# Design review: a minibinder for an Amphi-Trp domain-containing protein

The target was an Amphi-Trp domain-containing protein, of which this sequence may be a single domain. The site combined a patch of helix, strand and loop residues with the target's C-terminal tail.

Target sequence: MNADTLQTELEDAGELMVTVEGIDKPLELHIHDTEIGSEKITLELVDGELVFDLDSVAAYWKHQHSLDDYGL

Starting binder, 92 residues: QPPSSHFDAVSEIVKLLRSLGIPLELIREGVRQLEIINTYVIAVYLLEVLRSGSEKLLEELRRMYEAKGSEDYREAWEVHKRVYEAVKRARQ

Computed backbone of the complex, before any changes:
Amino acid sequence: MNADTLQTELEDAGELMVTVEGIDKPLELHIHDTEIGSEKITLELVDGELVFDLDSVAAYWKHQHSLDDYGL
Amino acid sequence: QPPSSHFDAVSEIVKLLRSLGIPLELIREGVRQLEIINTYVIAVYLLEVLRSGSEKLLEELRRMYEAKGSEDYREAWEVHKRVYEAVKRARQ
């Protein structure tokens, strides 16, 4: 995955869904909790850090919400 | 502390608009446009403009929508300007 592309998409949306090879569930990246390096991504968790290879990112998409998600 | 996500920013906007008695349909319209453009920095800045009522910050926000340049951002701006005017009126 291209680091600059992923960083730009994350900065634009503030959050980004990604799939990572070897991790069964999609991950939700948040701009304040994510560091995208040249080779690795670090995701801050409540109880530690998750570090994975940039090359293991298989797909990404912007997370959209419905009016119901806001109680509207 | 700024919201940590687009969802949190929009949730704060909804909370603010409800507290001011803004008509529910206008709140819905505003949120639909925020979800269409899905742009964290704009949602955060809109929240600050609505909180402050600053016309200077509103003009800076307008430029952010204009800089994006797409039809979606132009439509969103028209709606979010109406939201701002409703907030301004609600506080007077």

The site took in target D12 to E15, H30 to D33, and the tail from H63 to L72. The binder's first two helices cradled the tail, while its N-terminal loop and the start of helix 3 met the other patch.

All structures and binding outcomes here were computed, not measured. Each candidate was built on the baseline, the best design up to that point, and compared with it. Substitutions always refer to the binder.

## N38K and T39S

Binder N38 and T39 sat in the loop between helices 2 and 3. N38 only grazed target D12, A13 and K62 to Q64, and T39 grazed D12. The variant was predicted to bind far better and became the baseline.

K38 formed a salt bridge with target E15, packed against A13 and hydrogen-bonded to the H63 backbone, while S39 stayed peripheral. Binder S4 gained backbone hydrogen bonds with target I31 and H32, and binder P2 met H32 as P3 lost its bond there. A long, positive side chain reaching E15 was the likeliest explanation, although the substitutions were not separated.

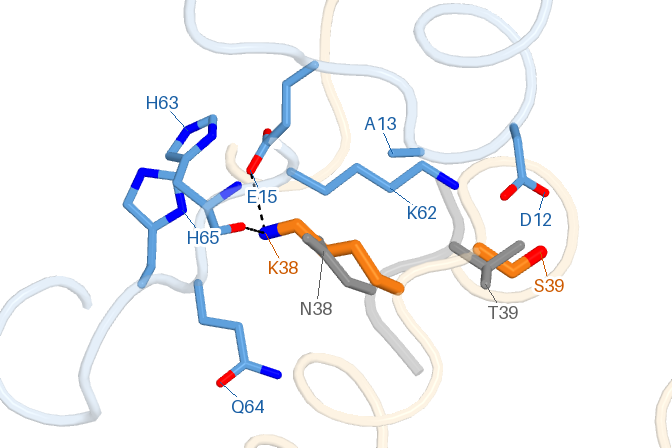
N38K and T39S near target D12, E15 and H63, with old side chains in gray, new ones in orange and target residues in blue. Only one of the repeated predictions is pictured each time, with dashes for its possible hydrogen bonds; the text counts only contacts that most of the models share.

## V14A, V31T and E35S

Binder V14, in helix 1, touched target L72. In helix 2, V31 packed against target L67, Y70 and L72, and E35 lay against H65 and Y70, hydrogen-bonding to Y70, Q64 and the H65 backbone. In the prediction, this candidate looked like a far worse binder than the baseline.

T31 kept its neighbors, but A14 and S35 hardly reached theirs. Shorter side chains and a more polar position 31 probably loosened the grip on the tail.

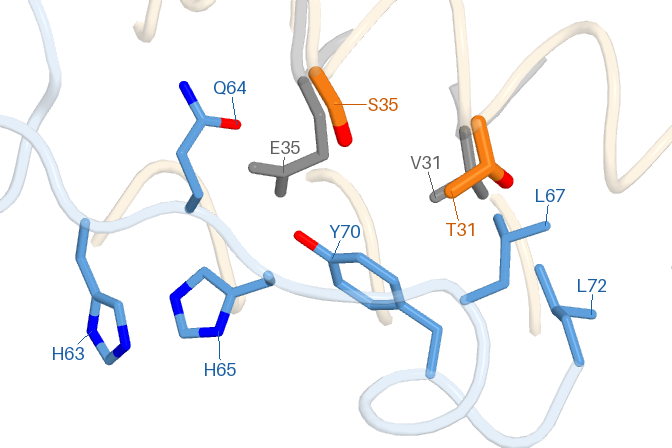
E35S and V31T beside target Q64, H65, L67, Y70 and L72.

## H6I, F7Y and V14W

Along binder helix 1, H6 and F7 made backbone hydrogen bonds to target E15. F7 also packed against target H65, D69 and Y70, and V14 against L72. Introduced together, the substitutions were a large setback for predicted binding.

The model found no reliable complex, so contacts could not identify a cause. Tryptophan may have been too bulky for a valine site.

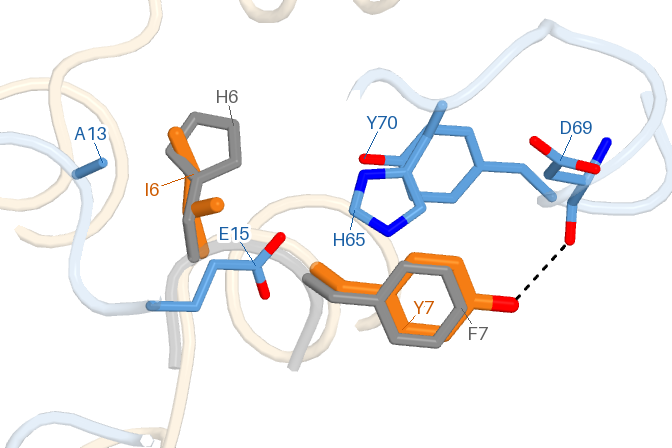
F7Y and H6I near target E15, H65, D69 and Y70.

## E35M and Y40K

Binder E35 held target Q64, H65 and Y70. Binder Y40, in helix 3, packed against target G14 and I31, hydrogen-bonded to H32 and paired backbones with D12. This variant was computed to bind far worse.

The binder shifted: M35 moved to target S66 and L67, and K40 to H30 and D33. New bonds to D33 appeared, but binder S4 lost its backbone pairing. Removing both polar anchors plausibly let the binder slide.

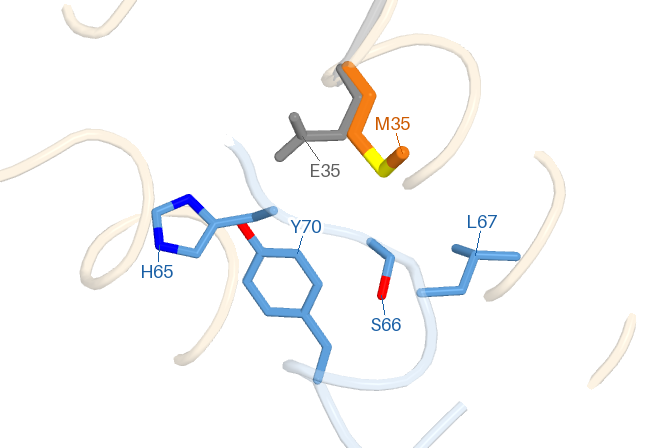
E35M near target H65, S66, L67 and Y70, with the old binder laid onto the new pose.

## V10I and K38I

Binder V10, in helix 1, rested on target Y70, and K38 bonded to target E15 and the H63 backbone. The modelled variant looked much weaker than the baseline.

I10 still met Y70. I38 packed against target A13, K62 and Q64, but an isoleucine side chain can form neither a salt bridge nor a hydrogen bond, which made it the likelier cause.

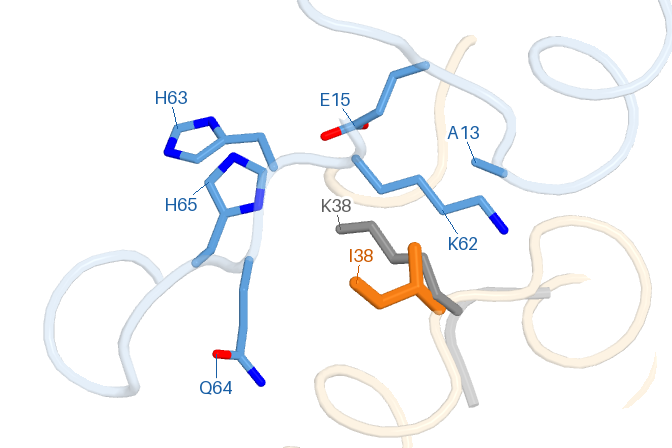
K38I among target A13, E15, K62, H63 and Q64.

## V14F and Y40F

Binder V14 touched target L72, while Y40 spanned target D12, G14, I31 and H32. The pair dealt a heavy blow to expected binding.

No dependable pose emerged to explain it. Phenylalanine kept the ring at position 40 but lacked the hydroxyl, a probable partner for H32, and at position 14 it may have crowded L72.

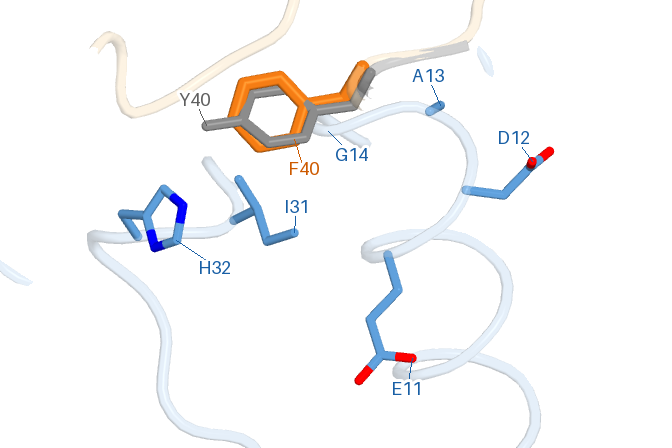
Y40F near target D12, G14, I31 and H32, with the variant laid onto the baseline pose.

## V14I, R28Y and Y40R

Binder V14 and helix 2 residue R28 both met target L72, with R28 also bonding to its backbone and packing against L67. Binder Y40 lay on target G14 and I31. Predicted binding fell sharply.

The binder's placement was too uncertain to read contacts. Even the modest V14I could not be judged, since it came with two drastic exchanges of charge and shape.

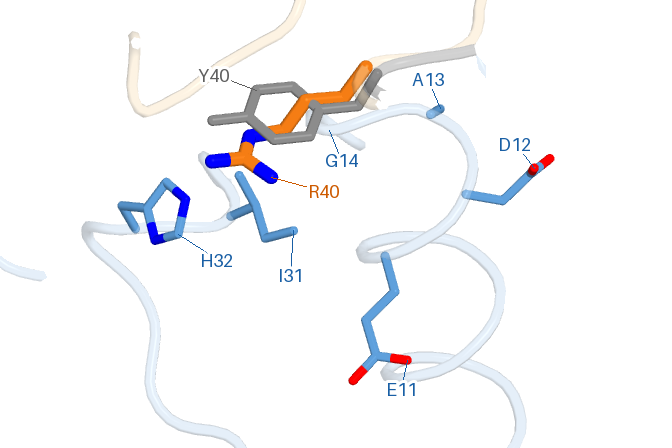
Y40R near target D12, G14, I31 and H32, with the variant laid onto the baseline pose.

## R28L and E35V

Binder R28 hydrogen-bonded to the backbone of target L72, and E35 to target Q64, H65 and Y70. This candidate looked far worse than the baseline in the model.

L28 kept only its packing against L72, and V35 was nearly out of reach of the target. Hydrophobic replacements apparently could not make up for polar bonds at either end of the tail.

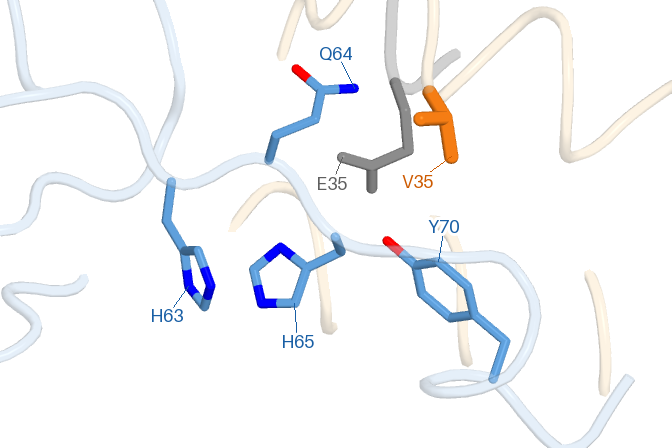
E35V beside target Q64, H65 and Y70.

## H6N and E35L

Binder H6 lay against target E15, and E35 linked target H65 with Y70. These substitutions were a major setback for computed binding.

N6 moved to target A13, and L35 packed against H65, S66 and L67 without hydrogen bonds. Binder P2 and S4 also lost their hold near target H32. As with methionine, a hydrophobic position 35 found new neighbors, but these probably did not replace glutamate's bonds.

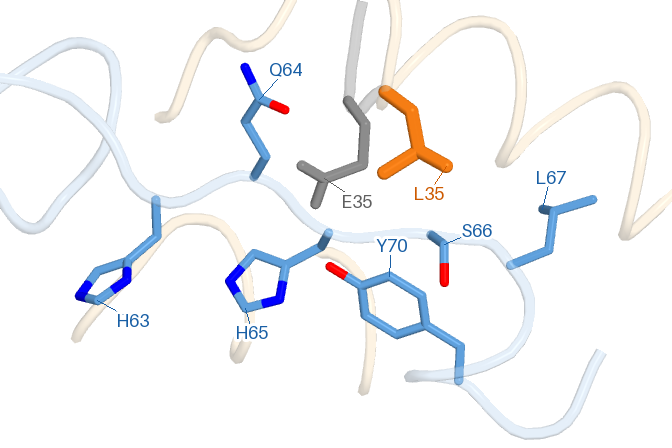
E35L near target H65, S66, L67 and Y70.

## S11D, R32E and V41G

Binder S11, in helix 1, brushed target Y70. R32, in helix 2, packed against target L67, and V41, in helix 3, had no consistent target contact. The variant was predicted to bind better, and all three substitutions entered the baseline.

D11 now packed against Y70, E32 still met L67, and G41 stayed clear of the target. The added packing may have helped, but such small contact changes did not really explain the gain.

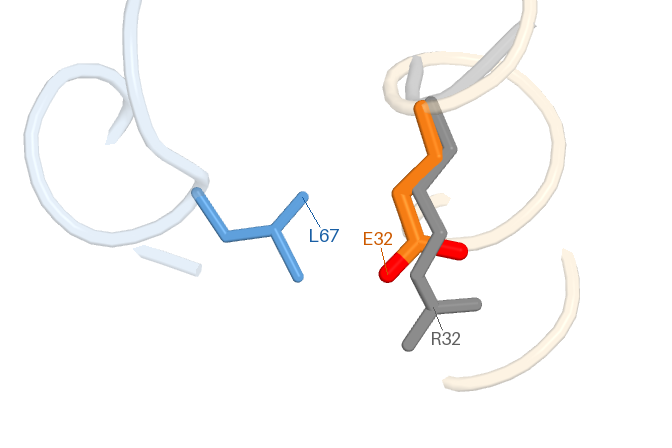
R32E beside target L67.

## V31Q and E35T

Binder V31 sat among target L67, Y70 and L72, one helical turn from E35 and its hydrogen bonds. The prediction made this variant look like a much poorer binder.

Q31 lost L67, and T35 merely packed against target Q64. A polar amide probably suited the hydrophobic cluster badly, and threonine seemed too short to reach Y70.

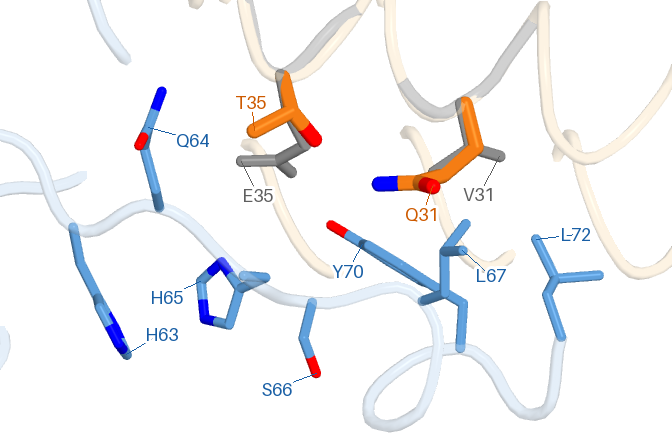
V31Q and E35T near target Q64, H65, L67, Y70 and L72.

## H6K, R18Y and E35A

Binder H6 contacted target E15, R18 in helix 1 bonded to the target G71 backbone, and E35 held target H65 and Y70. The combination was a large step backward for modelled binding.

No trustworthy pose resulted, leaving the cause open. Alanine, at least, could not supply glutamate's side-chain hydrogen bonds.

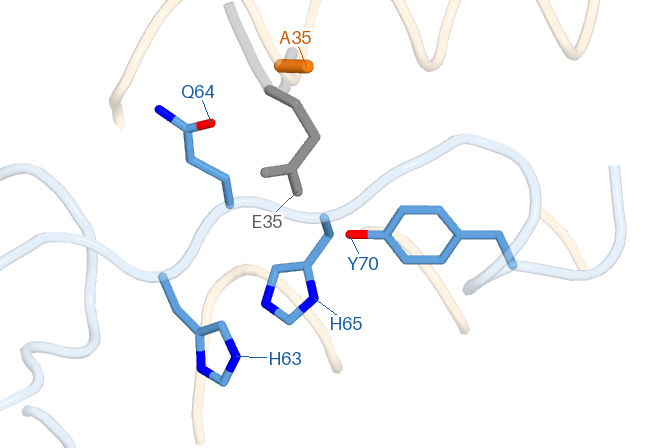
E35A near target Q64, H65 and Y70.

## E35S and Y40H

Binder E35 bonded to the target's tail, and Y40 to target D12 and H32. This variant was expected to bind far worse.

The model could not settle on a complex. Both replacements could form hydrogen bonds but were shorter, suggesting that reach mattered as well as polarity.

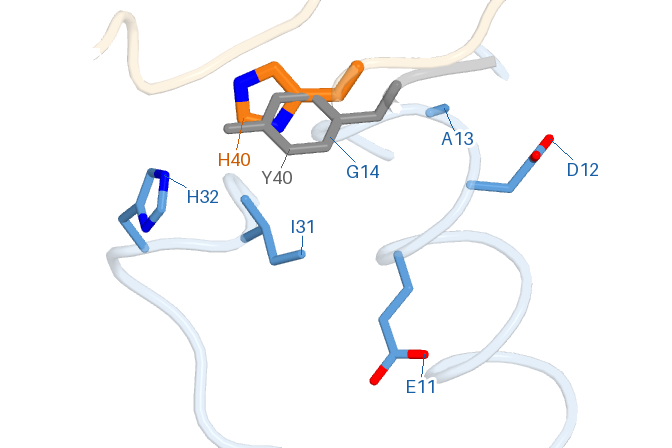
Y40H near target D12, G14, I31 and H32, with the variant laid onto the baseline pose.

## D11V, I36L and K38N

Binder D11 packed against target Y70, I36 in helix 2 skimmed target Q64, and K38 paired with target E15. The candidate looked far weaker than the baseline in the prediction.

V11 kept Y70, while L36 had no lasting contact. Restoring N38 removed the salt bridge, and binder S4 lost its backbone bonds to target I31 and H32. This mirrored the first candidate and strengthened the inference that lysine drove that gain.

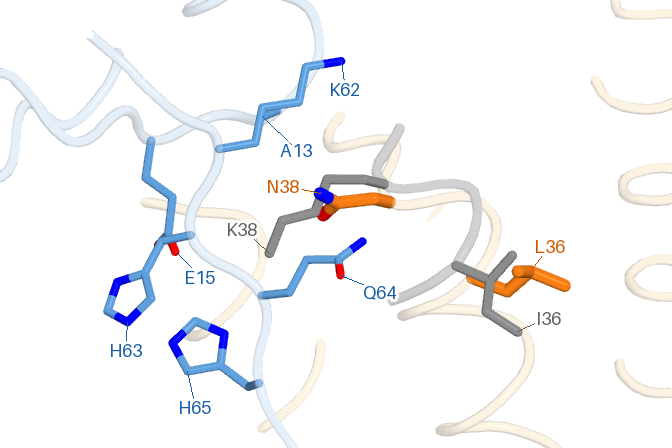
K38N and I36L near target A13, E15, H63 and Q64.

## F7Y and E35N

Binder F7 and E35 both packed against target H65 and Y70, and E35 also hydrogen-bonded to Y70. The pair was a setback for predicted binding, though a smaller one than the earlier losses.

Y7 kept phenylalanine's contacts and added a bond to the target D69 backbone. N35 retained the bonds to Q64 and H65 but lost Y70. Preserving part of that network may have softened the loss.

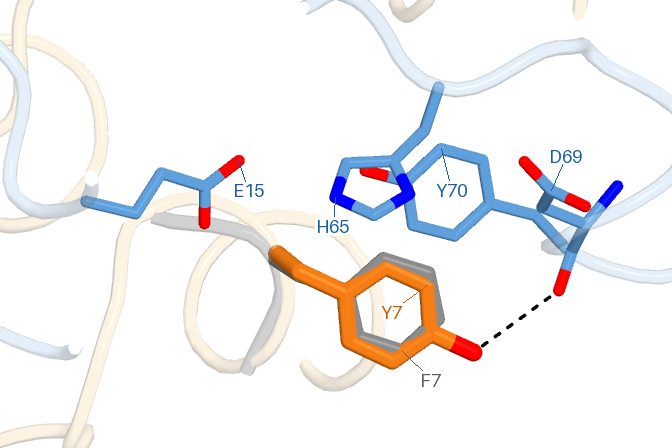
F7Y beside target E15, H65, D69 and Y70.

## P2S, R28H and K38F

Binder P2 rested on target H32, R28 bonded to the target L72 backbone, and K38 engaged target E15 and H63. Computed binding was far worse.

S2 hardly met H32, and H28 kept its packing but lost the bond. F38 packed broadly against target A13, E15 and K62 to Q64, yet that surface seemed a poor trade for lysine's polar interactions.

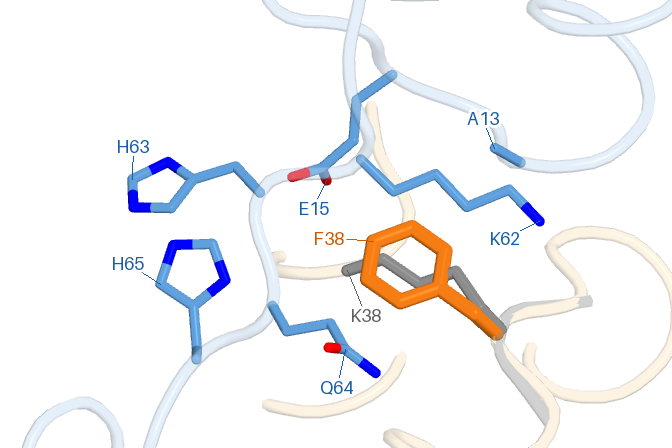
K38F among target A13, E15, K62, H63 and Q64.

## S5F, F7K and K38L

Binder S5, in the N-terminal loop, touched target H30. F7 lay against target H65, D69 and Y70, and K38 paired with E15. In the model, this candidate looked like a far worse binder.

No credible pose was available to apportion the loss. Giving up both the aromatic ring at position 7 and the charge at position 38 was a plausible cause.

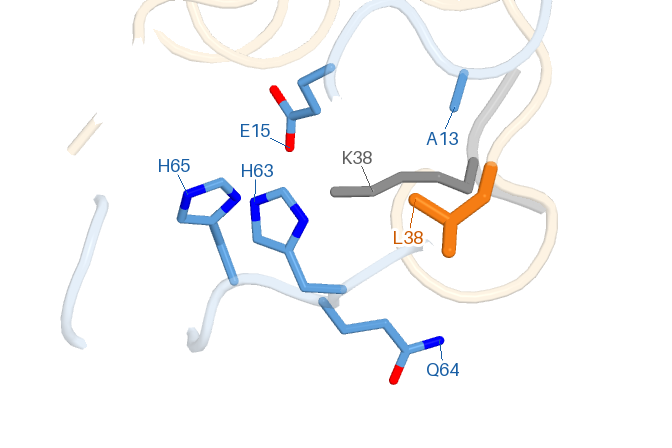
K38L near target A13, E15, H63 and Q64, with the variant laid onto the baseline pose.

## The resulting design

The best design carried S11D, R32E, N38K, T39S and V41G. It was predicted to bind far better than the starting binder, with a confidently modelled interface.

Final sequence: QPPSSHFDAVDEIVKLLRSLGIPLELIREGVEQLEIIKSYGIAVYLLEVLRSGSEKLLEELRRMYEAKGSEDYREAWEVHKRVYEAVKRARQ

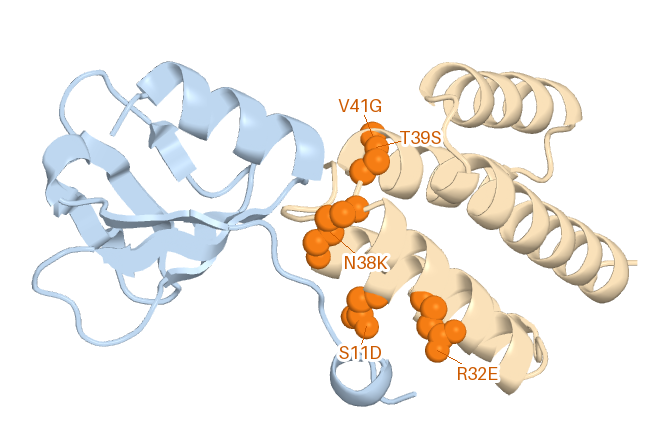
The whole final complex, with the target in pale blue, the binder in pale orange and side chains differing from the start as orange spheres.

## What this target wants from a binder

Every candidate combined substitutions, so these preferences are inferred from recurring patterns. The predictions favored three binder anchors: lysine at 38, reaching target E15 and the H63 backbone; glutamate at 35, bonding to target Y70 and the H65 backbone; and tyrosine at 40, lying on target G14 and I31 and bonding to H32. Every candidate that replaced one of them was predicted to bind worse.

Around target L67, Y70 and L72, the predictions favored compact hydrophobic residues at binder positions 10, 14, 27 and 31 and an aromatic ring at 7, flanked by R18 and R28 bonding to the tail's backbone. Backbone pairing of binder S4 with target I31 and H32 accompanied the better designs. Acidic residues were accommodated at binder positions 11 and 32.

The predictions argued against shortening the anchors, trading their polar bonds for hydrophobic packing, placing large aromatics at binder position 14, or making position 31 polar.